# Fitting an antibody to a charged helical hairpin

Charged helices pose an awkward problem for an antibody. Their side chains are comfortable in water, so covering them costs energy that new contacts must repay. The site here, two such helices and their connecting loop, belonged to a bacterial vesicle transport v-SNARE N-terminal domain-containing protein.

Target: MRTSGFTGIPGDNAMSIRTIAKDLYRLRREVEQLEKEIRTVPVEKQEEVKTRLRKQRAELERVQRMLDGAKEKPAYRIPR

Starting antibody Fv: VH: QVQLKESGPGILQPSQTLSLTCSFSGFSLSTIGTGISWIRQPSGKGLEWLAHIDYADKKDYNPSLKSRLKISKDTSNNQVFLKITSVDTADTATYYCVQIMSNYWGQGTSVTVSS VL: DIVLTQSPGSLAVSLGQRATISCRASESLPDTSGNALHWYQQKPGQPPKLLIYRASNRASGIPDRFSGSGSRTDFTLTINPVEADDVATYYCQQIGDDSITFGAGTKLEIK

Predicted starting complex, target first:
């Protein structure tokens, strides 16, 4: 697996954006699953699920910011 | 200390819009994982779920009633609202707001649609 | 749209005996993550009270004589032994992806 896609090698930014987008899709699915799970557990027993949901939503927001940043990279990118 | 209380019009005529308010305390819809449902029960009959709204503003509706239902929230005032359009006598019931998967139910508000 | 079919509609059981209430789902329900089956007890003039969640787990404060079993489409609530305090209507409930459904209820009486 390659490291972060912001290296300056031609094509690396497209690979990084695809990798970030794949992670974003996975994280959205995981958050949706936790939101469903929380509704199957009594309120007084939800703290573990809430903790996992909190963690996954924070990661989702972080990856969303990474994607937004990758799309706004400077115009000195190598043209196609 | 969780408390929920429904309010509504008591009596309406057919074709009117039923507006219900759930006022609650002891939790907030800004808190991750929270949500409120509306459930109704005609006298002597079973429970029917109507709608759900959660902390993330995800809205779910009973498919057989969806075209007539609108749920919304005011998180800062701890309120949830339900509107049911084009009521008829079949909408006569006690209406509850409830924190799902808990024993925290409102007392219920009685609604009669009279001809 | 998931339909829950409860049987019987009503049931009379002697004190100390076993009561068995069935709930059948129109689609398979997993016991995790959003498609679980729950059981509620409702006494006259009161809101429902959660008994069993995710098919087989007792809610807080629910005595051992209440138990749930089943998976996928066929679920059972068992009350053994039945006590006088158990006179109530019992509902199964599922919480799915975008919907919540209740069974029609089963009224338990002491004969």
């Amino acid at each position: 697996m390659r490291t972060s896609g912001f290296t300056g090698i031609p094509g690396d930014n497209a690979m990084s954006i695809r990798t970030i987008a794949k992670d974003l899709y996975r994280l959205r699915r995981e958050v949706e699953q936790l939101e469903k799970e929380i509704r199957t557990v009594p309120v007084e027993k939800q703290e573990e699920v809430k903790t996992r949901l909190r963690k996954q939503r924070a990661e989702l927001e972080r990856v969303q910011r990474m994607l937004d940043g990758a799309k706004e990279k400077p115009a000195y990118r190598i043209p196609r | 200390q969780v408390q929920l209380k429904e309010s509504g019009p008591g009596i309406l005529q057919p074709s009117q819009t039923l507006s219900l308010t759930c006022s609650f305390s002891g939790f907030s819809l800004s808190t991750i994982g929270t949500g409120i449902s509306w459930i109704r029960q005609p006298s002597g009959k079973g429970l029917e779920w109507l709608a759900h709204i959660d902390y993330a503003d995800k809205k779910d509706y009973n498919p057989s009633l969806k075209s007539r239902l609108k749920i919304s929230k005011d998180t800062s005032n701890n309120q949830v609202f339900l509107k049911i359009t084009s009521v008829d006598t079949a909408d006569t019931a006690t209406y509850y707001c409830v924190q799902i998967m808990s024993n925290y139910w409102g007392q219920g508000t009685s609604v009669t649609v009279s001809s | 749209d998931i339909v829950l079919t409860q049987s019987p509609g009503s049931l009379a059981v002697s004190l100390g005996q076993r009561a068995t209430i069935s709930c059948r789902a129109s689609e398979s329900l997993p016991d995790t993550s959003g498609n679980a089956l729950h059981w509620y007890q409702q006494k006259p003039g009161q809101p429902p009270k959660l008994l069993i969640y995710r098919a087989s787990n007792r809610a807080s404060g629910i005595p051992d004589r209440f138990s749930g079993s089943g998976s996928r489409t066929d679920f059972t609530l068992t009350i053994n032994p039945v006590e006088a305090d158990d006179v109530a209507t019992y509902y199964c409930q599922q919480i799915g992806d975008d919907s919540i459904t209740f069974g029609a209820g089963t009224k338990l009486e002491i004969k």

All structures and binding effects described here were computed, and none was measured. The prefixes H: and L: mark the antibody's heavy and light chains, each numbered sequentially, while unprefixed residues belong to the target. Each design was compared with its parent, the best design up to that point.

## 1. Threonine at H:102

The first design put threonine in place of H:Ser102, a CDR-H3 residue resting against Val43 in the target's loop. The swap was predicted to diminish binding and was dropped. No reliable pose emerged, so the contacts could not explain the cost of the extra methyl group.

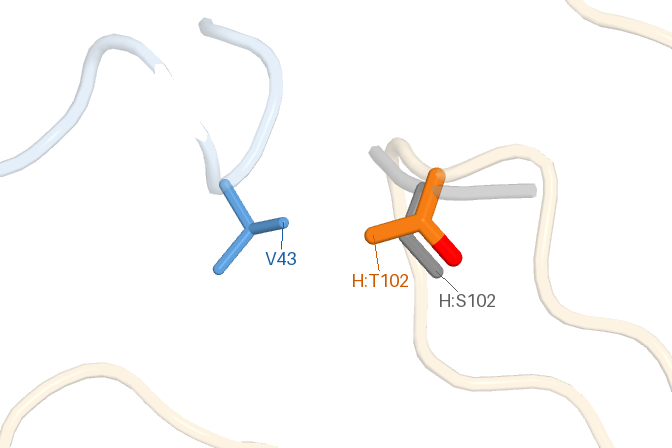
Threonine (new, orange) in place of H:Ser102 (old, gray), with the target's Val43 (blue). Here and below, any dashes link polar atoms that lie close in one sampled model; the text goes by what most predictions agree on, which may be fewer bonds.

## 2. Arginine at H:56, threonine at H:100

This design combined arginine in place of H:Ala56 in CDR-H2 with threonine in place of H:Ile100 in CDR-H3. The alanine had grazed Glu35, and the isoleucine Arg39 and Val43. The modelled interface improved, making this the new parent.

H:Arg56 packed against Glu35 and formed a salt bridge with it, despite lying near the positive Arg57, while H:Thr100 only brushed Val43. The bridge may have helped, but neither swap was tested alone.

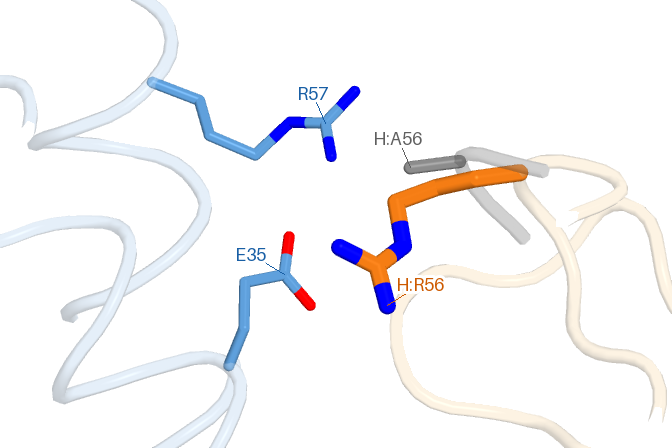
Arginine in place of H:Ala56, with Glu35 and Arg57.

## 3. Glycine at H:101

Next came glycine in place of H:Met101, which had lain across Arg39, Thr40, Val41 and Pro42 and shared a backbone hydrogen bond with Val43. The result was a better predicted binder and became the parent.

Glycine merely skimmed the target, but H:His52 and H:Thr100 now packed against Arg39, and the H:Thr100 backbone hydrogen-bonded to Gln46. Packing was lost between H:Ser102 and Val43, L:Tyr53 and Lys45, and L:Ile95 and Arg39. Removing bulk probably let the neighbours settle into a better fit.

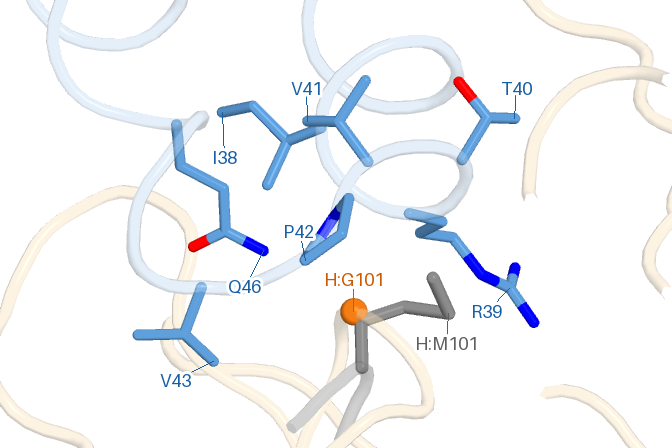
Glycine in place of H:Met101, with Ile38 through Val43 and Gln46.

## 4. Glycine at L:54

In CDR-L2, glycine went in place of L:Arg54, which had pressed against Thr40 and hydrogen-bonded to it. The modelled interface deteriorated sharply, and the parent stayed. The variant had no dependable pose, plausibly because nothing replaced the long side chain's hold on Thr40.

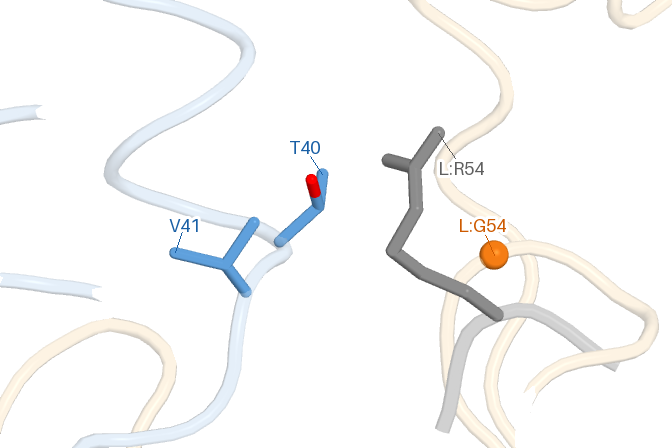
Glycine in place of L:Arg54, with Thr40 and Val41.

## 5. Aspartate at H:56, proline at H:101

Aspartate in place of H:Arg56 was paired with proline in place of H:Gly101. In the parent, the arginine formed salt bridges with Glu32 and Glu35, and the glycine lightly touched the target's loop. The pair was predicted to diminish binding greatly and was discarded.

The complex could not be modelled with confidence. Aspartate may have repelled the glutamates, or proline may have strained CDR-H3.

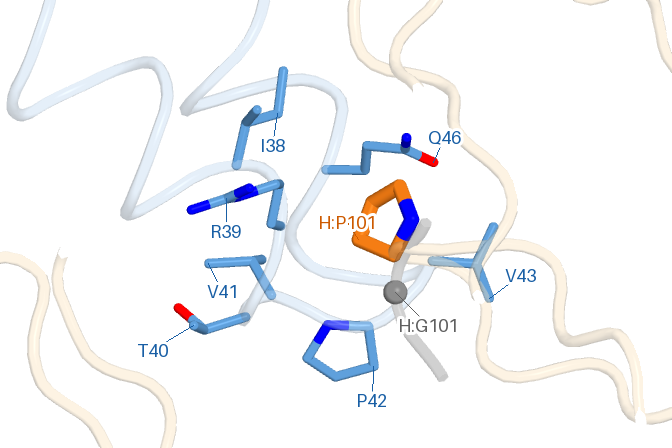
Proline in place of H:Gly101, with Ile38 through Val43 and Gln46.

## 6. Arginine at L:33, glutamate at L:97

The light chain received arginine in place of L:Ser33 in CDR-L1 and glutamate in place of L:Asp97 in CDR-L3. The serine had hydrogen-bonded to Glu37 and, through its backbone, to Thr40; the aspartate had formed a salt bridge with Lys36. This was a poorer predicted binder, so neither swap was kept.

L:Arg33 gained a salt bridge to Glu37 and retained the backbone bond, while L:Glu97 still paired with Lys36. These contacts did not explain the decline.

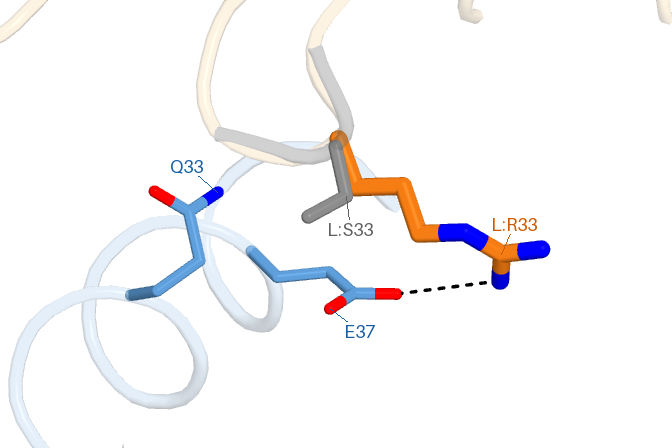
Arginine in place of L:Ser33, with Gln33 and Glu37.

## 7. Leucine at H:34, histidine at H:56

This design had leucine in place of H:Thr34, a CDR-H1 residue just reaching Lys50, and histidine in place of H:Arg56, the partner of Glu32 and Glu35. The modelled interface deteriorated badly, leaving the parent unchanged. Without a trustworthy pose, crowding by leucine and loss of arginine's charge both remained possible causes.

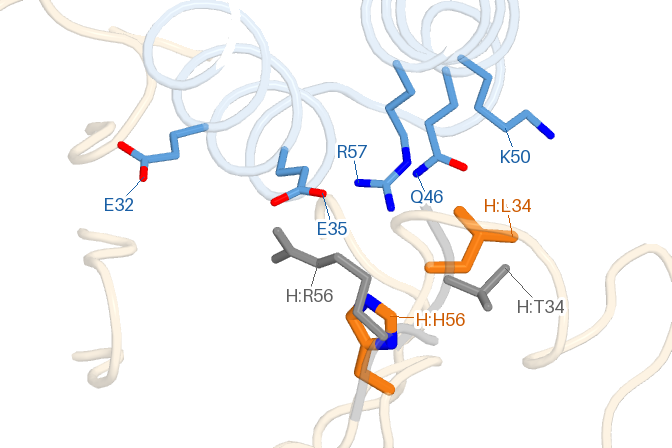
Histidine in place of H:Arg56 and leucine in place of H:Thr34, with Glu32, Glu35, Gln46, Lys50 and Arg57.

## 8. Isoleucine at L:53

Isoleucine was tried in place of L:Tyr53, a framework residue lying against Val41 and Pro42. It gave a far poorer predicted binder and was set aside.

Isoleucine kept only Pro42. Although L:Ile95 picked up Thr40, the H:Asp60 salt bridge to Arg39, the H:Gln99 contact with Val43 and the H:Thr100 bond to Gln46 disappeared. The broad ring apparently helped position the target against both chains.

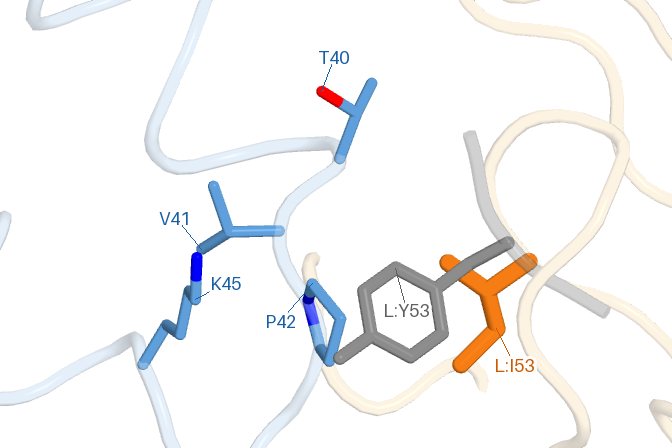
Isoleucine in place of L:Tyr53, with Thr40, Val41, Pro42 and Lys45.

## 9. Glutamine at H:32, histidine at H:100

Glutamine in place of H:Ile32 came with histidine in place of H:Thr100. The CDR-H1 isoleucine had nestled against Leu53, Arg54 and Arg57, while the threonine had contacted Ile38, Arg39 and Gln46. Together the swaps were predicted to diminish binding severely, and both were dropped.

No convincing pose was found. Glutamine may have been too polar for its patch, or histidine too large for its space.

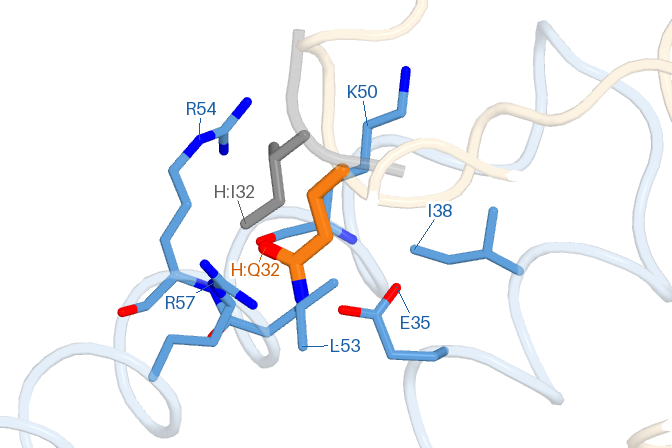
Glutamine in place of H:Ile32, laid onto the parent's pose, with Lys50, Leu53, Arg54 and Arg57.

## 10. Phenylalanine at L:35

CDR-L1 took phenylalanine in place of L:Asn35, which had made only glancing contact with Thr40. Predicted binding was essentially unchanged, and the parent was retained. The ring likewise just grazed Thr40, suggesting that it had little surface to bury there.

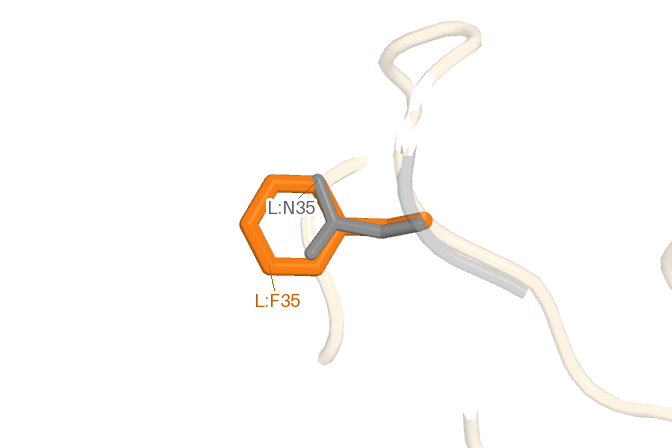
Phenylalanine in place of L:Asn35, with no target residue near enough to draw.

## 11. Phenylalanine at H:56

Here phenylalanine stood in place of H:Arg56, which had paired with Glu32 and Glu35 while sitting close to Arg57. The swap was predicted to boost binding and was carried forward.

The salt bridges vanished, but the ring packed against Arg57, and neighbouring H:Tyr55 gained contact with Leu53. Exposed salt bridges often contribute little, so exchanging repulsion from Arg57 for aromatic packing plausibly outweighed their loss.

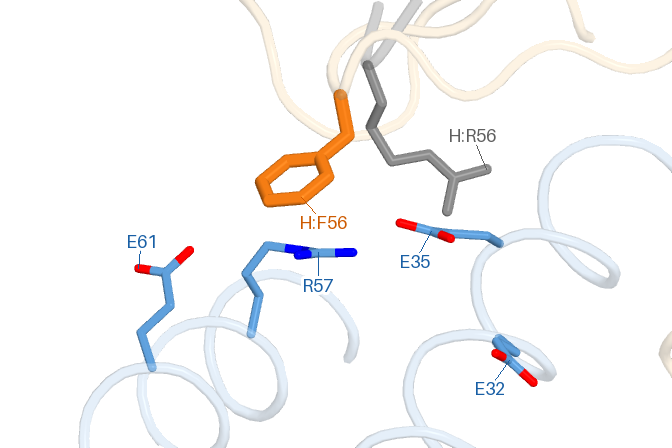
Phenylalanine in place of H:Arg56, with Glu32, Glu35, Arg57 and Glu61.

## 12. Phenylalanine at H:32

The new parent received phenylalanine in place of H:Ile32, by then seated against Lys50, Leu53, Arg54 and Arg57. The modelled interface deteriorated markedly, so isoleucine stayed.

H:Phe32 reached Ile38 and made a backbone hydrogen bond to Lys50, but lost Arg54. Elsewhere, H:His52 no longer packed against Arg39, and H:Tyr55 lost its hydrogen bond to Glu35. The larger side chain probably shifted CDR-H2 away from its partners.

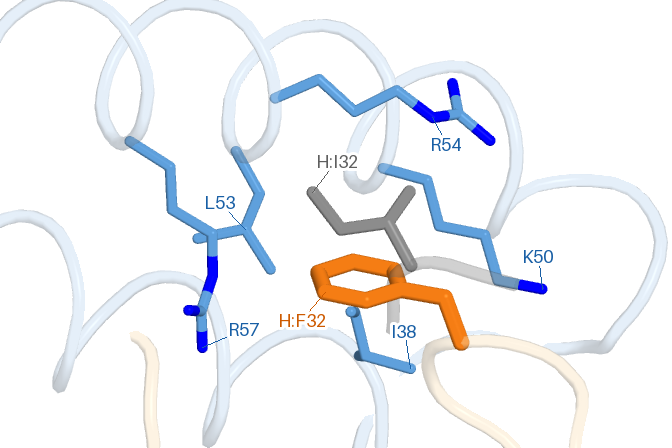
Phenylalanine in place of H:Ile32, with Ile38, Lys50, Leu53, Arg54 and Arg57.

## 13. Phenylalanine at H:55

This design put phenylalanine in place of H:Tyr55, which had hydrogen-bonded to Glu35 and Arg57 and packed against both and Leu53. It was a much poorer predicted binder and was not kept. Without the hydroxyl, the ring scarcely touched Glu35 and Arg57, suggesting that the hydrogen bonds had also held it in position.

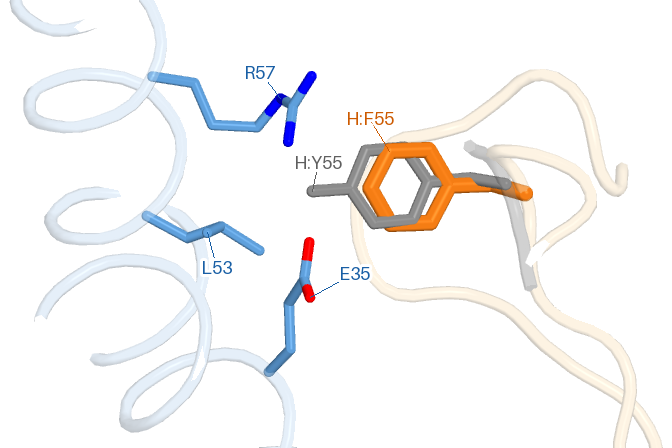
Phenylalanine in place of H:Tyr55, with Glu35, Leu53 and Arg57.

## 14. Valine at H:104

Valine went in place of H:Tyr104, a CDR-H3 residue that had covered Val43 and Glu44 and hydrogen-bonded to the latter. The swap was predicted to diminish binding steeply, and tyrosine remained. Valine made only faint contact with Val43, presumably lacking both the reach and the polar tip to engage Glu44.

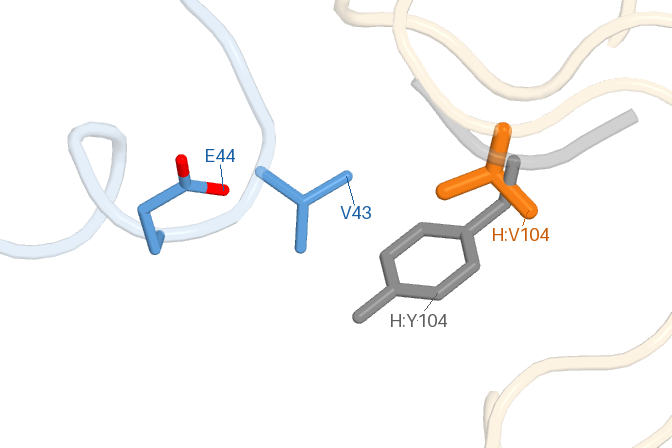
Valine in place of H:Tyr104, with Val43 and Glu44.

## 15. Valine at H:60, arginine at L:33

Valine in place of H:Asp60, the CDR-H2 salt-bridge partner of Arg39, accompanied arginine in place of L:Ser33, which had touched Glu37 and Thr40. The modelled interface deteriorated greatly, and the parent stood.

H:Val60 made no lasting contact. L:Arg33 and L:Arg54 both formed salt bridges with Glu37, but L:Arg33 lost the backbone bond to Thr40 and approached the positive Arg52. Taking away the partner of Arg39 was a likely cost, though that swap was never isolated.

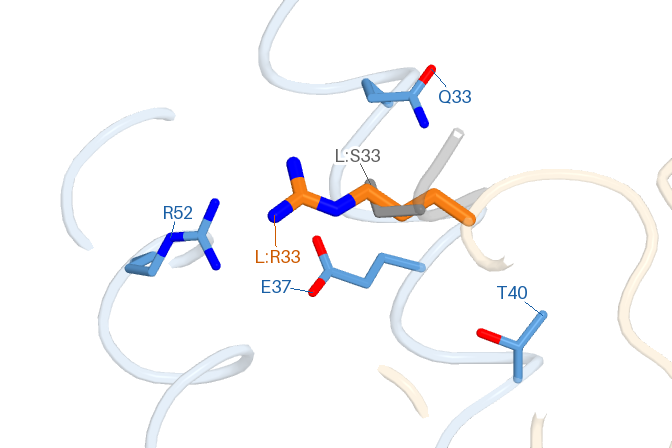
Arginine in place of L:Ser33, with Gln33, Glu37, Thr40 and Arg52.

## 16. Phenylalanine at H:101

Phenylalanine was put in place of H:Gly101, which had skimmed Ile38, Arg39, Val41 through Val43, and Gln46. This far poorer predicted binder was discarded. It had no reliable pose, but given glycine's earlier advantage over methionine, lack of room seemed the likeliest reason.

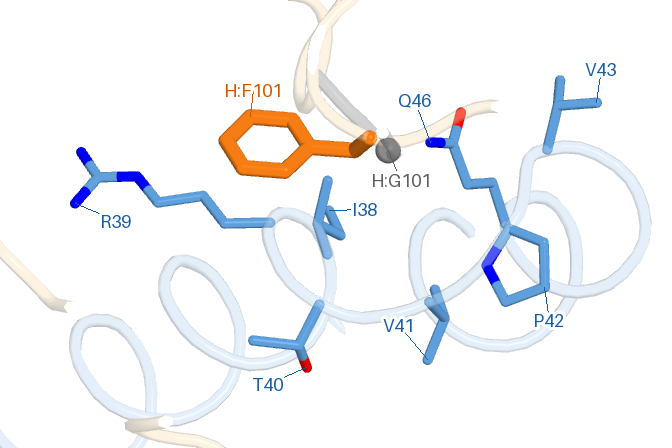
Phenylalanine in place of H:Gly101, with Ile38 through Val43 and Gln46.

## What this target wanted from a binder

Design 11 was the best overall, differing from the start by H:Phe56, H:Thr100 and H:Gly101. It was a far better predicted binder than the starting antibody, with an interface modelled at moderate confidence.

Final design: VH: QVQLKESGPGILQPSQTLSLTCSFSGFSLSTIGTGISWIRQPSGKGLEWLAHIDYFDKKDYNPSLKSRLKISKDTSNNQVFLKITSVDTADTATYYCVQTGSNYWGQGTSVTVSS VL: DIVLTQSPGSLAVSLGQRATISCRASESLPDTSGNALHWYQQKPGQPPKLLIYRASNRASGIPDRFSGSGSRTDFTLTINPVEADDVATYYCQQIGDDSITFGAGTKLEIK

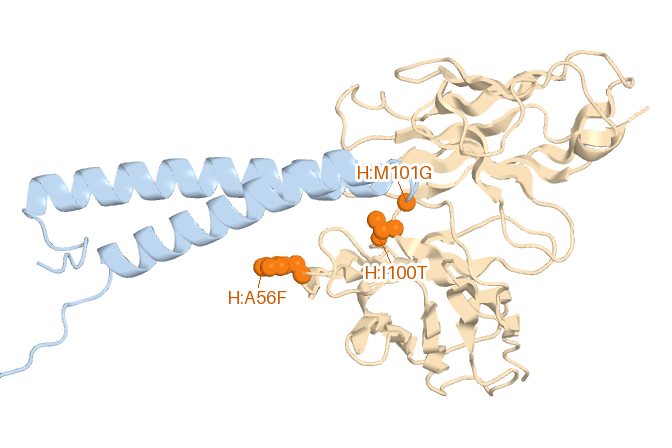
The final complex, with the target pale blue, the antibody pale orange and the side chains changed from the start as orange spheres.

Along the helices, the predictions favored a medium-sized aliphatic side chain at H:32, tyrosine at H:55 to bond with Glu35 and Arg57, and phenylalanine at H:56 against Arg57. The best design also kept aspartates at H:60 and L:97 opposite Arg39 and Lys36, though neither position was tested alone.

Around the connecting loop, the predictions favored glycine at H:101 and serine at H:102, with longer side chains gripping from the sides: L:Arg54 on Thr40, L:Tyr53 on Val41 and Pro42, and H:Tyr104 on Val43 and Glu44.

They argued against bulky rings at H:32 or H:101, and against trimming L:Arg54 or those tyrosines. Nor did they reliably reward extra salt bridges, since even this highly charged target appeared to prefer close fit and well-placed hydrogen bonds.